# Reading a nanobody interface with aspartate ammonia-lyase

The starting design is a 114-residue nanobody modelled against a bacterial aspartate ammonia-lyase, possibly just one domain of it. All structures and effects described here come from computation, not from experiment.

Target sequence: MSGQDRKYMTQWSAQFFAAAELARRGYLVSLTLGNAPSADLIVQSPKGTRFTVDVKGQATKNFWLIQKREANPAAHFFILVYLPKSYDPPWYFIVPSDELMKKREEYARKIISRGRPYRDDLGGINWSTAHEYRDKWDCLPP

Starting design: DVQLQESGGGLVQAGGSLRLSCAASGSISDIHIIGWWRQAPGKEREFVARIRNRTKKLLADSVKGRFTISIDSAENTLALQMNRLKPEDTAVYYCFALYRDLYWGQGTQVTVSS

Folding the sequences together gives this model.
Amino acid sequence: MSGQDRKYMTQWSAQFFAAAELARRGYLVSLTLGNAPSADLIVQSPKGTRFTVDVKGQATKNFWLIQKREANPAAHFFILVYLPKSYDPPWYFIVPSDELMKKREEYARKIISRGRPYRDDLGGINWSTAHEYRDKWDCLPP
Amino acid sequence: DVQLQESGGGLVQAGGSLRLSCAASGSISDIHIIGWWRQAPGKEREFVARIRNRTKKLLADSVKGRFTISIDSAENTLALQMNRLKPEDTAVYYCFALYRDLYWGQGTQVTVSS
Repeated sequence: MSGQDRKYMTQWSAQFFAAAELARRGYLVSLTLGNAPSADLIVQSPKGTRFTVDVKGQATKNFWLIQKREANPAAHFFILVYLPKSYDPPWYFIVPSDELMKKREEYARKIISRGRPYRDDLGGINWSTAHEYRDKWDCLPP
Repeated sequence: DVQLQESGGGLVQAGGSLRLSCAASGSISDIHIIGWWRQAPGKEREFVARIRNRTKKLLADSVKGRFTISIDSAENTLALQMNRLKPEDTAVYYCFALYRDLYWGQGTQVTVSS
């Protein structure tokens, strides 16, 4: 299996795991299957709040590549899914999109302040930054 | 559904203060995210501040240290205390809430003269 095939399967696995975990927690979830430009999941909370989710999956404890997105102030979230190669249960990092974009910008400012060139197409957040959001399911509308 | 009504806008000299309020028709404790955006003439809306899950505050860098966001549970209102106001803070300020759907108020004008 090529490295590209492995990344593809990791991303799909992450979407299925995130959807299943949301469903287990009482959320109504629809996968867009790539047919929506702004979201991987369309979600309704147990109390009826509607929001959207982008899912990012990776199999290593590395930097998270996160594309810059225009602000969606309240109705969009990221779920970052770490999939251990041991097949232990996934780790989930639940991050409101406005907070994620702010953390992404803070990373960029650190790189620039150190006199390094910054490539925004390779922007994102460090593993340690994402880890602060581990299992923060209370970030989502209840 | 939630109805939002802003108040407290007006004209103020640079360096002055204003306090905005946003009254909500439903209980604010049921609103997952509530906050403020602003729009100056001819510009796109700009994020100002919000509270998530009643306690998690986020403020835009342009207002951090000058503005404070809070919830008054007894009055069922969201407040924005604006200190050390600058002419560039001139805008219509909108209250917003994520409760089932995203709701917006009608806006209140803040004008800061030099």

Residues are numbered sequentially along each chain, not by an antibody scheme.

In the binder's CDR1, His32 lies against the target's C-terminal tail. In CDR2, Arg50 and Arg52 face an acidic patch formed by target Asp98 and Glu99, while binder Leu58 rests on the same helix. In CDR3, Leu98 sits against target Thr49, Ala74 and Ala75, and binder Arg100 and Asp101 meet the strand carrying the target's own Arg50. From the framework, Trp37 touches target Pro73, and Asp61 pairs with target Lys102 and Arg109.

## Round 1: Leu98→Val

Binder Leu98 nestles against target Thr49, Ala74 and Ala75. Is there any binding penalty from Leu98→Val?

Prediction: Yes, a large penalty is expected. The variant finds no reliable binding position. The shorter side chain may give up packing that this particular sequence depends on. The starting design is kept.

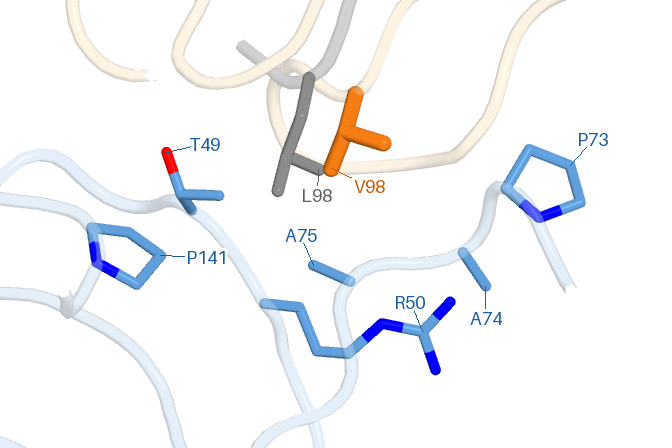
Leu98→Val, with the old side chain in gray, the new one in orange and target residues, including Thr49, Ala74 and Ala75, in blue. These views use one predicted model apiece and draw its polar contacts as dashes; a bond that most other predictions lack is treated as absent in the text.

## Round 2: Leu59→Glu

Binder Leu59, in CDR2, only grazes target Lys102. Does Leu59→Glu make the nanobody bind better?

Prediction: Yes, modelled binding goes up. The backbone of Glu59 hydrogen-bonds to target Lys102. A backbone bond does not require glutamate, so the benefit may be indirect, perhaps from placing negative charge near the lysine. Glu59 is carried forward.

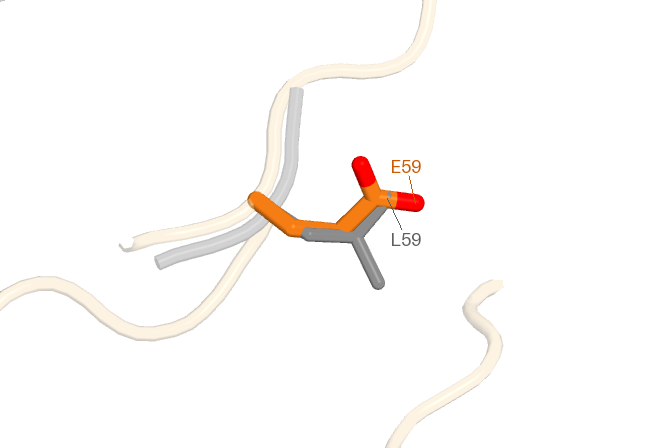
Leu59→Glu, with no target residue near enough to be drawn.

## Round 3: Arg50→Leu

Binder Arg50 forms salt bridges with target Asp98 and Glu99. What happens to binding if Arg50→Leu is introduced?

Prediction: Computed binding decreases sharply, and no dependable complex emerges. Leucine offers the carboxylates neither charge nor hydrogen bonds, which probably removes an anchor. The mutation is dropped.

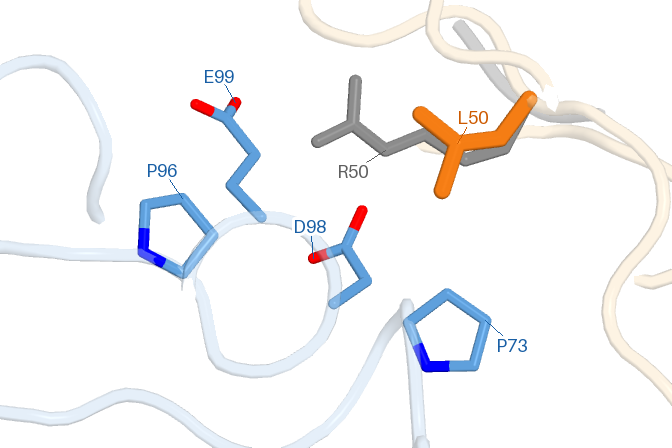
Arg50→Leu beside target Pro73, Pro96, Asp98 and Glu99.

## Round 4: Arg50→Phe

Here an aromatic ring replaces the binder arginine that pairs with target Asp98 and Glu99. Does the Arg50→Phe variant outperform the best design so far?

Prediction: No, it is predicted to underperform by a wide margin, and its placement on the target is uncertain. Bulk seems to be no substitute for positive charge beside these acids. The binder keeps Arg50.

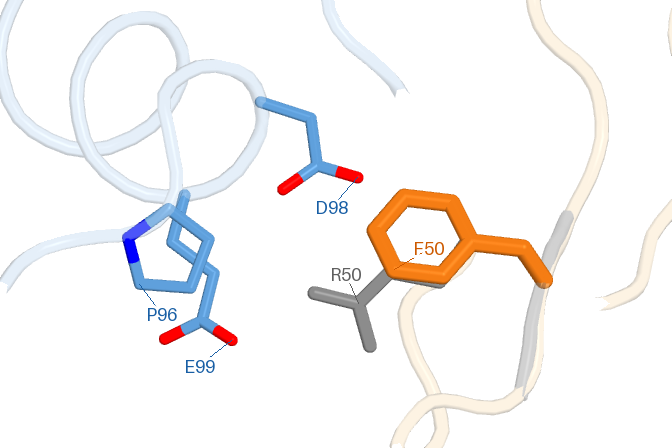
Arg50→Phe, overlaid on the earlier design's pose, with target Pro96, Asp98 and Glu99.

## Round 5: Leu58→Tyr

Binder Leu58 leans on Asp98 and Lys102 of the target helix. Does Leu58→Tyr carry a binding penalty?

Prediction: Yes, the model shows a penalty. Tyr58 touches the same residues and adds a hydrogen bond to the backbone of target Asp98, so the contacts alone do not explain the loss. Leucine's shape may simply suit this surface better, and it stays.

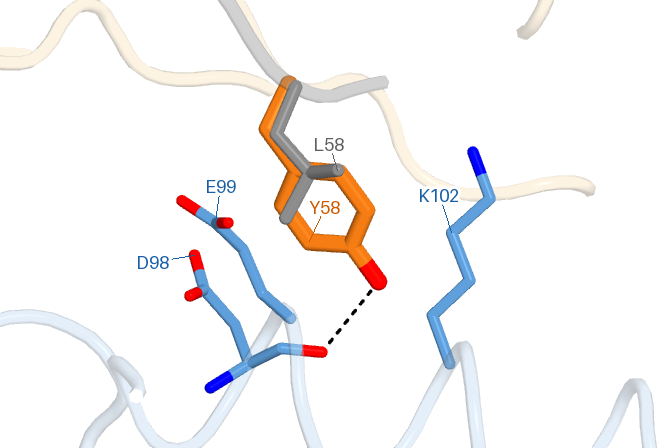
Leu58→Tyr next to target Asp98, Glu99 and Lys102.

## Round 6: Leu58→Gly and Arg100→His

Binder Leu58 rests on target Asp98 and Lys102. In the best design so far, binder Arg100 hydrogen-bonds to the backbone of target Lys47 and pairs backbone to backbone with target Arg50. Do Leu58→Gly and Arg100→His together improve binding?

Prediction: No, the variant is expected to bind far worse, with no convincing docked arrangement. Glycine removes a packing side chain, and histidine has less reach and charge than arginine. Either or both could be responsible, and neither is kept.

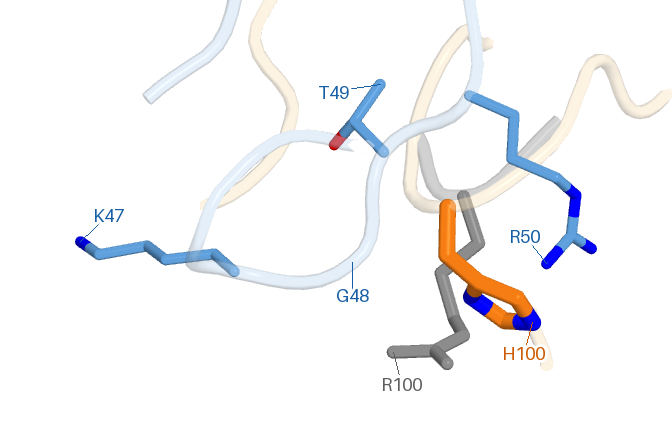
Arg100→His alongside target Lys47, Gly48, Thr49 and Arg50.

## Round 7: Arg50→Asn

Suppose Arg50→Asn puts a short, neutral amide where the binder forms salt bridges with target Asp98 and Glu99. What happens to binding?

Prediction: Modelled binding falls steeply. Asn50 hydrogen-bonds to target Asp98, but the salt bridges are gone. Elsewhere, binder Trp37 reaches target Asn72 and binder Asn53 bonds to the backbone of target Asp138, while binder Asp61 comes near the like-charged target Glu106. Polarity without charge appears insufficient, so the arginine remains.

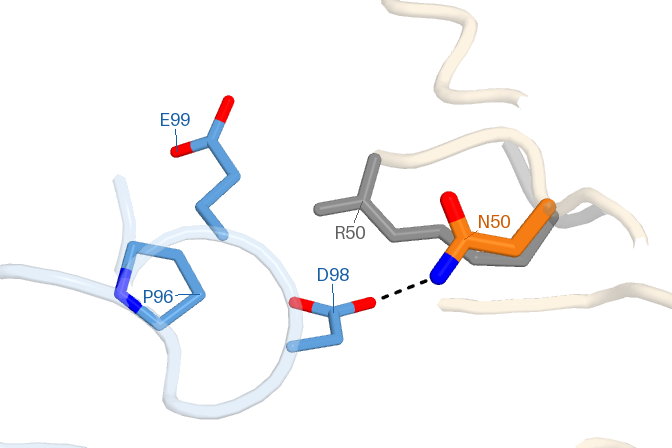
Arg50→Asn facing target Pro96, Asp98 and Glu99.

## Round 8: Arg50→Tyr and Asp101→Gly

Binder Arg50 pairs with target Asp98 and Glu99, and binder Asp101 pairs with the target's Arg50. Does a variant with Arg50→Tyr and Asp101→Gly outperform the best design so far?

Prediction: No, it underperforms in the model and is set aside. Tyr50 only brushes target Pro96, Asp98 and Glu99, Gly101 makes no lasting contact, and binder Arg100 loses its backbone bond to target Arg50. Binder Trp37 gains contact with target Ala71 and Asn72. The lost charge pairs are the likely cost, though it is unclear why the drop is milder than with the earlier replacements of binder Arg50 alone.

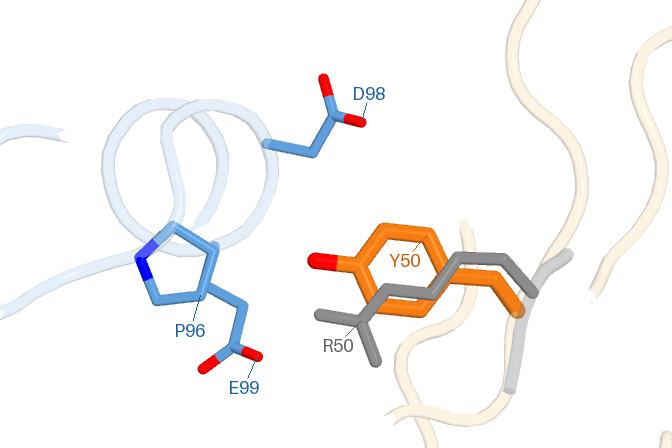
Arg50→Tyr near target Pro96, Asp98 and Glu99.

## Round 9: Leu58→Asn

Binder Leu58 makes nonpolar contact with the charged target residues Asp98 and Lys102. Is there a binding penalty from the polar replacement Leu58→Asn?

Prediction: Yes, a penalty is predicted. Asn58 hydrogen-bonds to target Asp98 and Lys102, but binder Asp61 loses its salt bridge to that lysine. As with tyrosine, new hydrogen bonds seem not to make up for leucine's fit. Leu58 is retained.

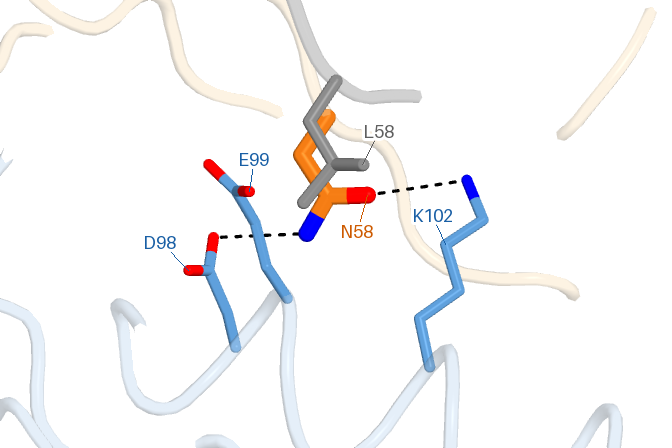
Leu58→Asn with target Asp98, Glu99 and Lys102.

## Round 10: Arg50→Ile

Arg50→Ile places a branched hydrocarbon where the binder's arginine meets target Asp98 and Glu99. Does it make the nanobody bind better?

Prediction: No, computed binding is much worse, and the nanobody cannot be placed with confidence. Like leucine, isoleucine presumably leaves the acidic patch short of a partner. The mutation is discarded.

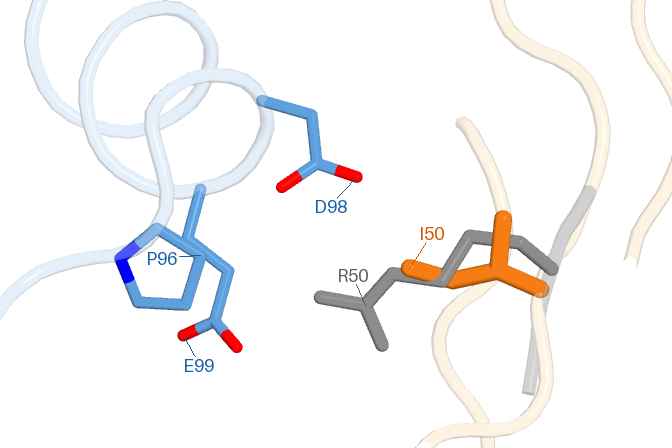
Arg50→Ile opposite target Pro96, Asp98 and Glu99.

## Round 11: Arg50→Lys

Lysine shares the positive charge that binder Arg50 presents to target Asp98 and Glu99. What happens to binding with Arg50→Lys?

Prediction: Binding is expected to decrease, though less than with the uncharged single replacements. Lys50 keeps the salt bridges and lies against target Glu99. Binder His32 gains a bond to the backbone of target Leu140, while binder Leu58 comes off target Asp98. Charge seems to be only part of the requirement, with arginine's broad, flat tip probably giving better geometry. Arginine stays.

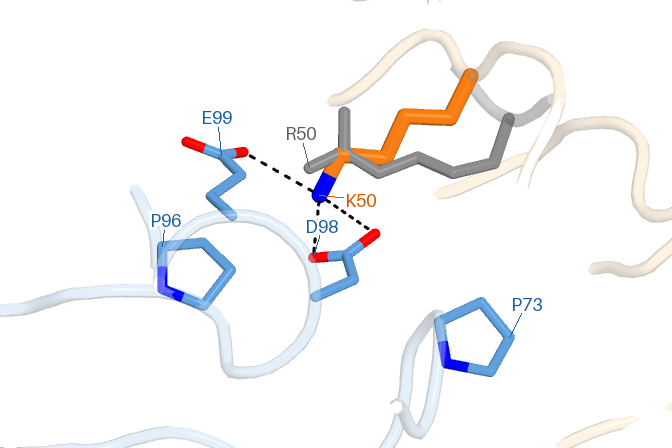
Arg50→Lys among target Pro73, Pro96, Asp98 and Glu99.

## Round 12: His32→Phe

Binder His32 hydrogen-bonds to the backbone of target Cys139 and lies along target Leu140, Pro141 and Pro142. Does the His32→Phe variant outperform the best design so far?

Prediction: Yes, it is predicted to do better. Phe32 gives up the hydrogen bond but fits against the whole stretch from target Cys139 to Pro142. Binder Trp37 moves its contact from target Pro73 to Asn72. This proline-rich, nonpolar tail plausibly prefers a hydrophobic ring. Phe32 is carried forward with Glu59.

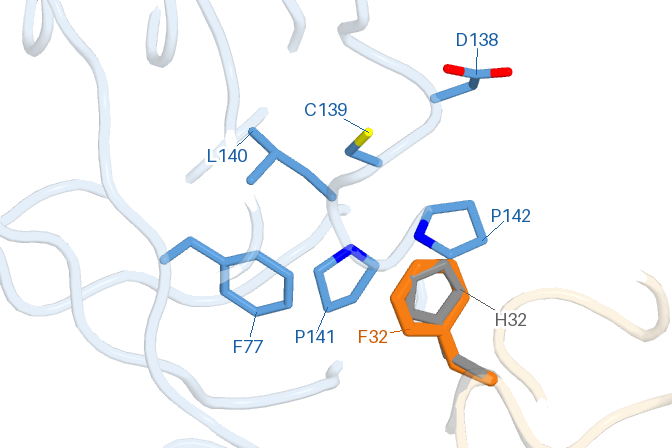
His32→Phe beside target Phe77 and the stretch from Asp138 to Pro142.

## Round 13: Phe32→Val

Binder Phe32 now covers target Cys139 through Pro142. Does Phe32→Val bring a binding penalty?

Prediction: Yes, the computed penalty is large. Val32 reaches only target Pro141 and Pro142, the nanobody shifts position, and binder Trp37 loses target Asn72. The site apparently needs a ring's breadth as well as nonpolar character, so Phe32 is kept.

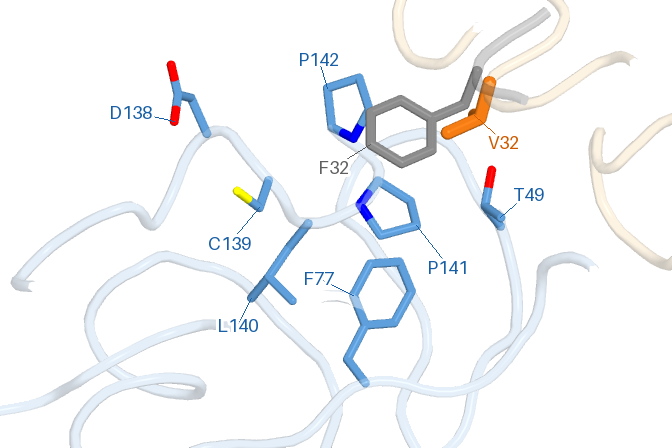
Phe32→Val with target Thr49, Phe77 and Asp138 through Pro142.

## Round 14: Arg52→Lys

Binder Arg52 lies against target Pro96 and Cys139 and forms a salt bridge with target Glu99. Does Arg52→Lys improve binding?

Prediction: No, modelled binding is far worse. Lys52 keeps the salt bridge but loses the packing, and binder Phe32 also parts from target Cys139. Binder Trp37 regains target Pro73, and binder Glu44 approaches the like-charged target Glu70. Arginine probably contributes shape as well as charge, and it is retained.

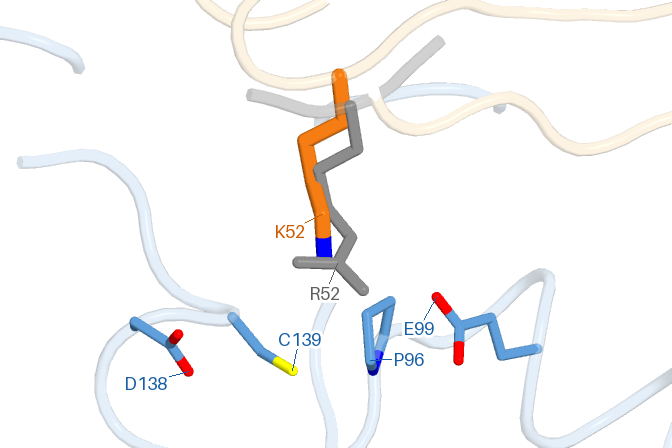
Arg52→Lys near target Pro96, Glu99, Asp138 and Cys139.

## Round 15: Arg52→Phe

Suppose Arg52→Phe puts a flat, uncharged ring where the binder's arginine meets target Pro96, Glu99 and Cys139. What happens to binding?

Prediction: Expected binding drops greatly, and the model settles on no trustworthy arrangement. A likely reason is that phenylalanine cannot pair with target Glu99. The mutation is not kept.

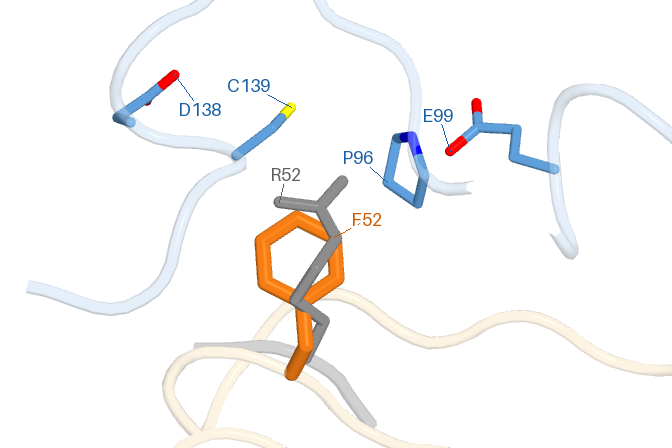
Arg52→Phe facing target Pro96, Glu99, Asp138 and Cys139.

## Round 16: Arg52→Tyr and Leu98→Asn

Binder Arg52 engages target Pro96, Glu99 and Cys139, while binder Leu98 now rests on target Thr49 and Ala75. Does combining Arg52→Tyr and Leu98→Asn beat the best design so far?

Prediction: No, the pair is predicted to fall far short. Tyr52 preserves the packing without the salt bridge, and Asn98 only skims the target. Binder Arg50 also loses target Glu99, and binder Tyr99 and Arg100 lose their backbone bonds to the target strand. New packing by binder Phe32, Ile33 and Trp37 apparently cannot compensate. The effects of the mutations cannot be separated, and both are dropped.

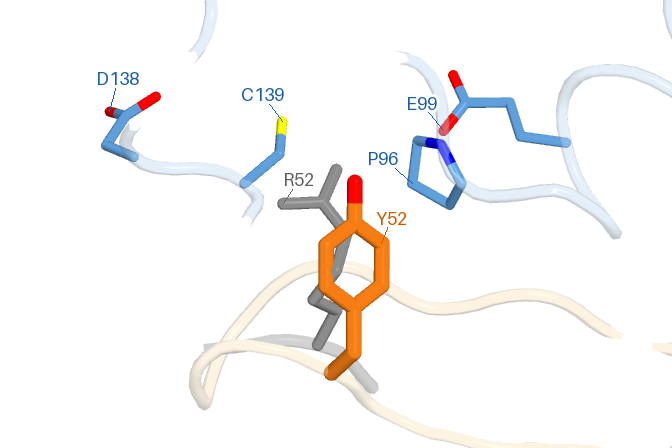
Arg52→Tyr beside target Pro96, Glu99, Asp138 and Cys139.

## Round 17: Ile33→Asp

Binder Ile33, in CDR1, makes only light contact with target Ala74 and Phe77. Is there any binding penalty from Ile33→Asp?

Prediction: Yes, a heavy one in the model. Asp33 just grazes target Ala74, binder Phe32 and Arg52 both lose target Cys139, and binder Glu44 nears target Glu70. Binder Arg52 and Trp37 do pick up target Phe77 and Pro73, respectively. A charge in these nonpolar surroundings may unsettle the neighboring side chains. Ile33 stays.

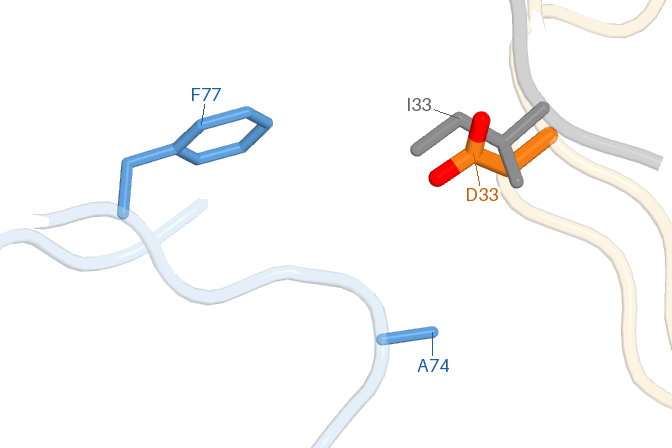
Ile33→Asp with target Ala74 and Phe77.

## Round 18: Leu98→Val and Arg100→Lys

Binder Leu98 touches target Thr49 and Ala75, and binder Arg100 pairs through its backbone with that of target Arg50. Do Leu98→Val and Arg100→Lys together make the nanobody bind better?

Prediction: Yes, computed binding goes up, and both mutations are kept. Val98 touches the target only lightly, while Lys100 keeps the backbone bond and settles against target Gly48. Binder Phe32 trades target Cys139 for Phe77, binder Trp37 and Phe96 gain target Pro73, and binder Tyr99 loses its backbone bond to target Thr49.

A small repacking around CDR3 may explain the gain. Leu98→Val alone fares far worse in round 1, but Glu59 and Phe32 are absent there, so neither new mutation can take the credit alone.

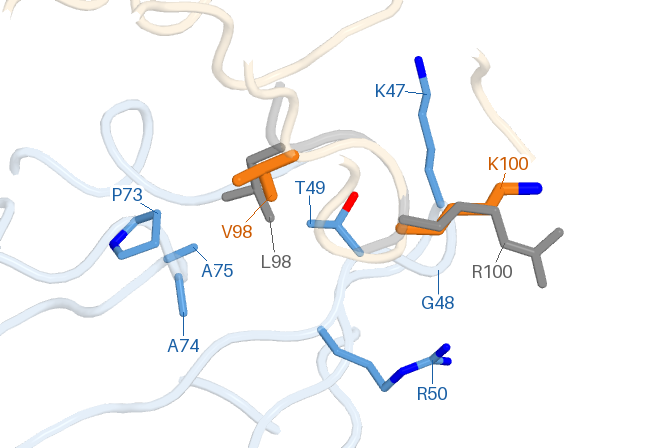
Arg100→Lys and Leu98→Val with target Lys47 through Arg50 and Pro73 through Ala75.

## The resulting design

The best design overall carries His32→Phe, Leu59→Glu, Leu98→Val and Arg100→Lys. It is predicted to bind far better than the starting design, and its interface is modelled with confidence.

Final sequence: DVQLQESGGGLVQAGGSLRLSCAASGSISDIFIIGWWRQAPGKEREFVARIRNRTKKLEADSVKGRFTISIDSAENTLALQMNRLKPEDTAVYYCFAVYKDLYWGQGTQVTVSS

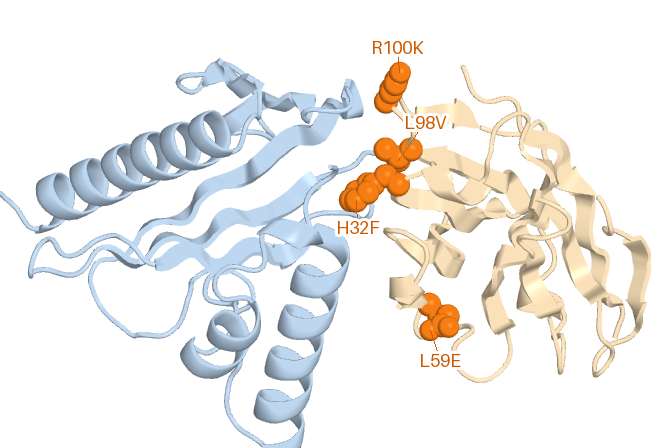
The whole final complex, with the target in pale blue, the binder in pale orange and the side chains that differ from the start as orange spheres.

## What this target wants from a binder

The predictions favor arginine at binder positions 50 and 52, facing the acidic patch of target Asp98 and Glu99. Even lysine falls short at both. Along the same helix they favor leucine at binder position 58 and glutamate at 59, with binder Asp61 paired to target Lys102 and Arg109.

On the nonpolar side, the models prefer phenylalanine at binder position 32, against target Phe77 and the C-terminal tail, and isoleucine over aspartate at 33. Binder Trp37, Phe96, Leu102 and Trp104 cluster on target Pro73, though none is tested by mutation. At the target's Arg50, the favored design keeps a backbone bond from binder position 100 and a salt bridge from binder Asp101. Binder Val98 and Lys100 are supported only as a pair, alongside Phe32 and Glu59.

The predictions argue against replacing binder Arg50 or Arg52, shrinking position 32, putting an acid at 33, or exchanging the leucine at 58 for a hydrogen-bonding side chain.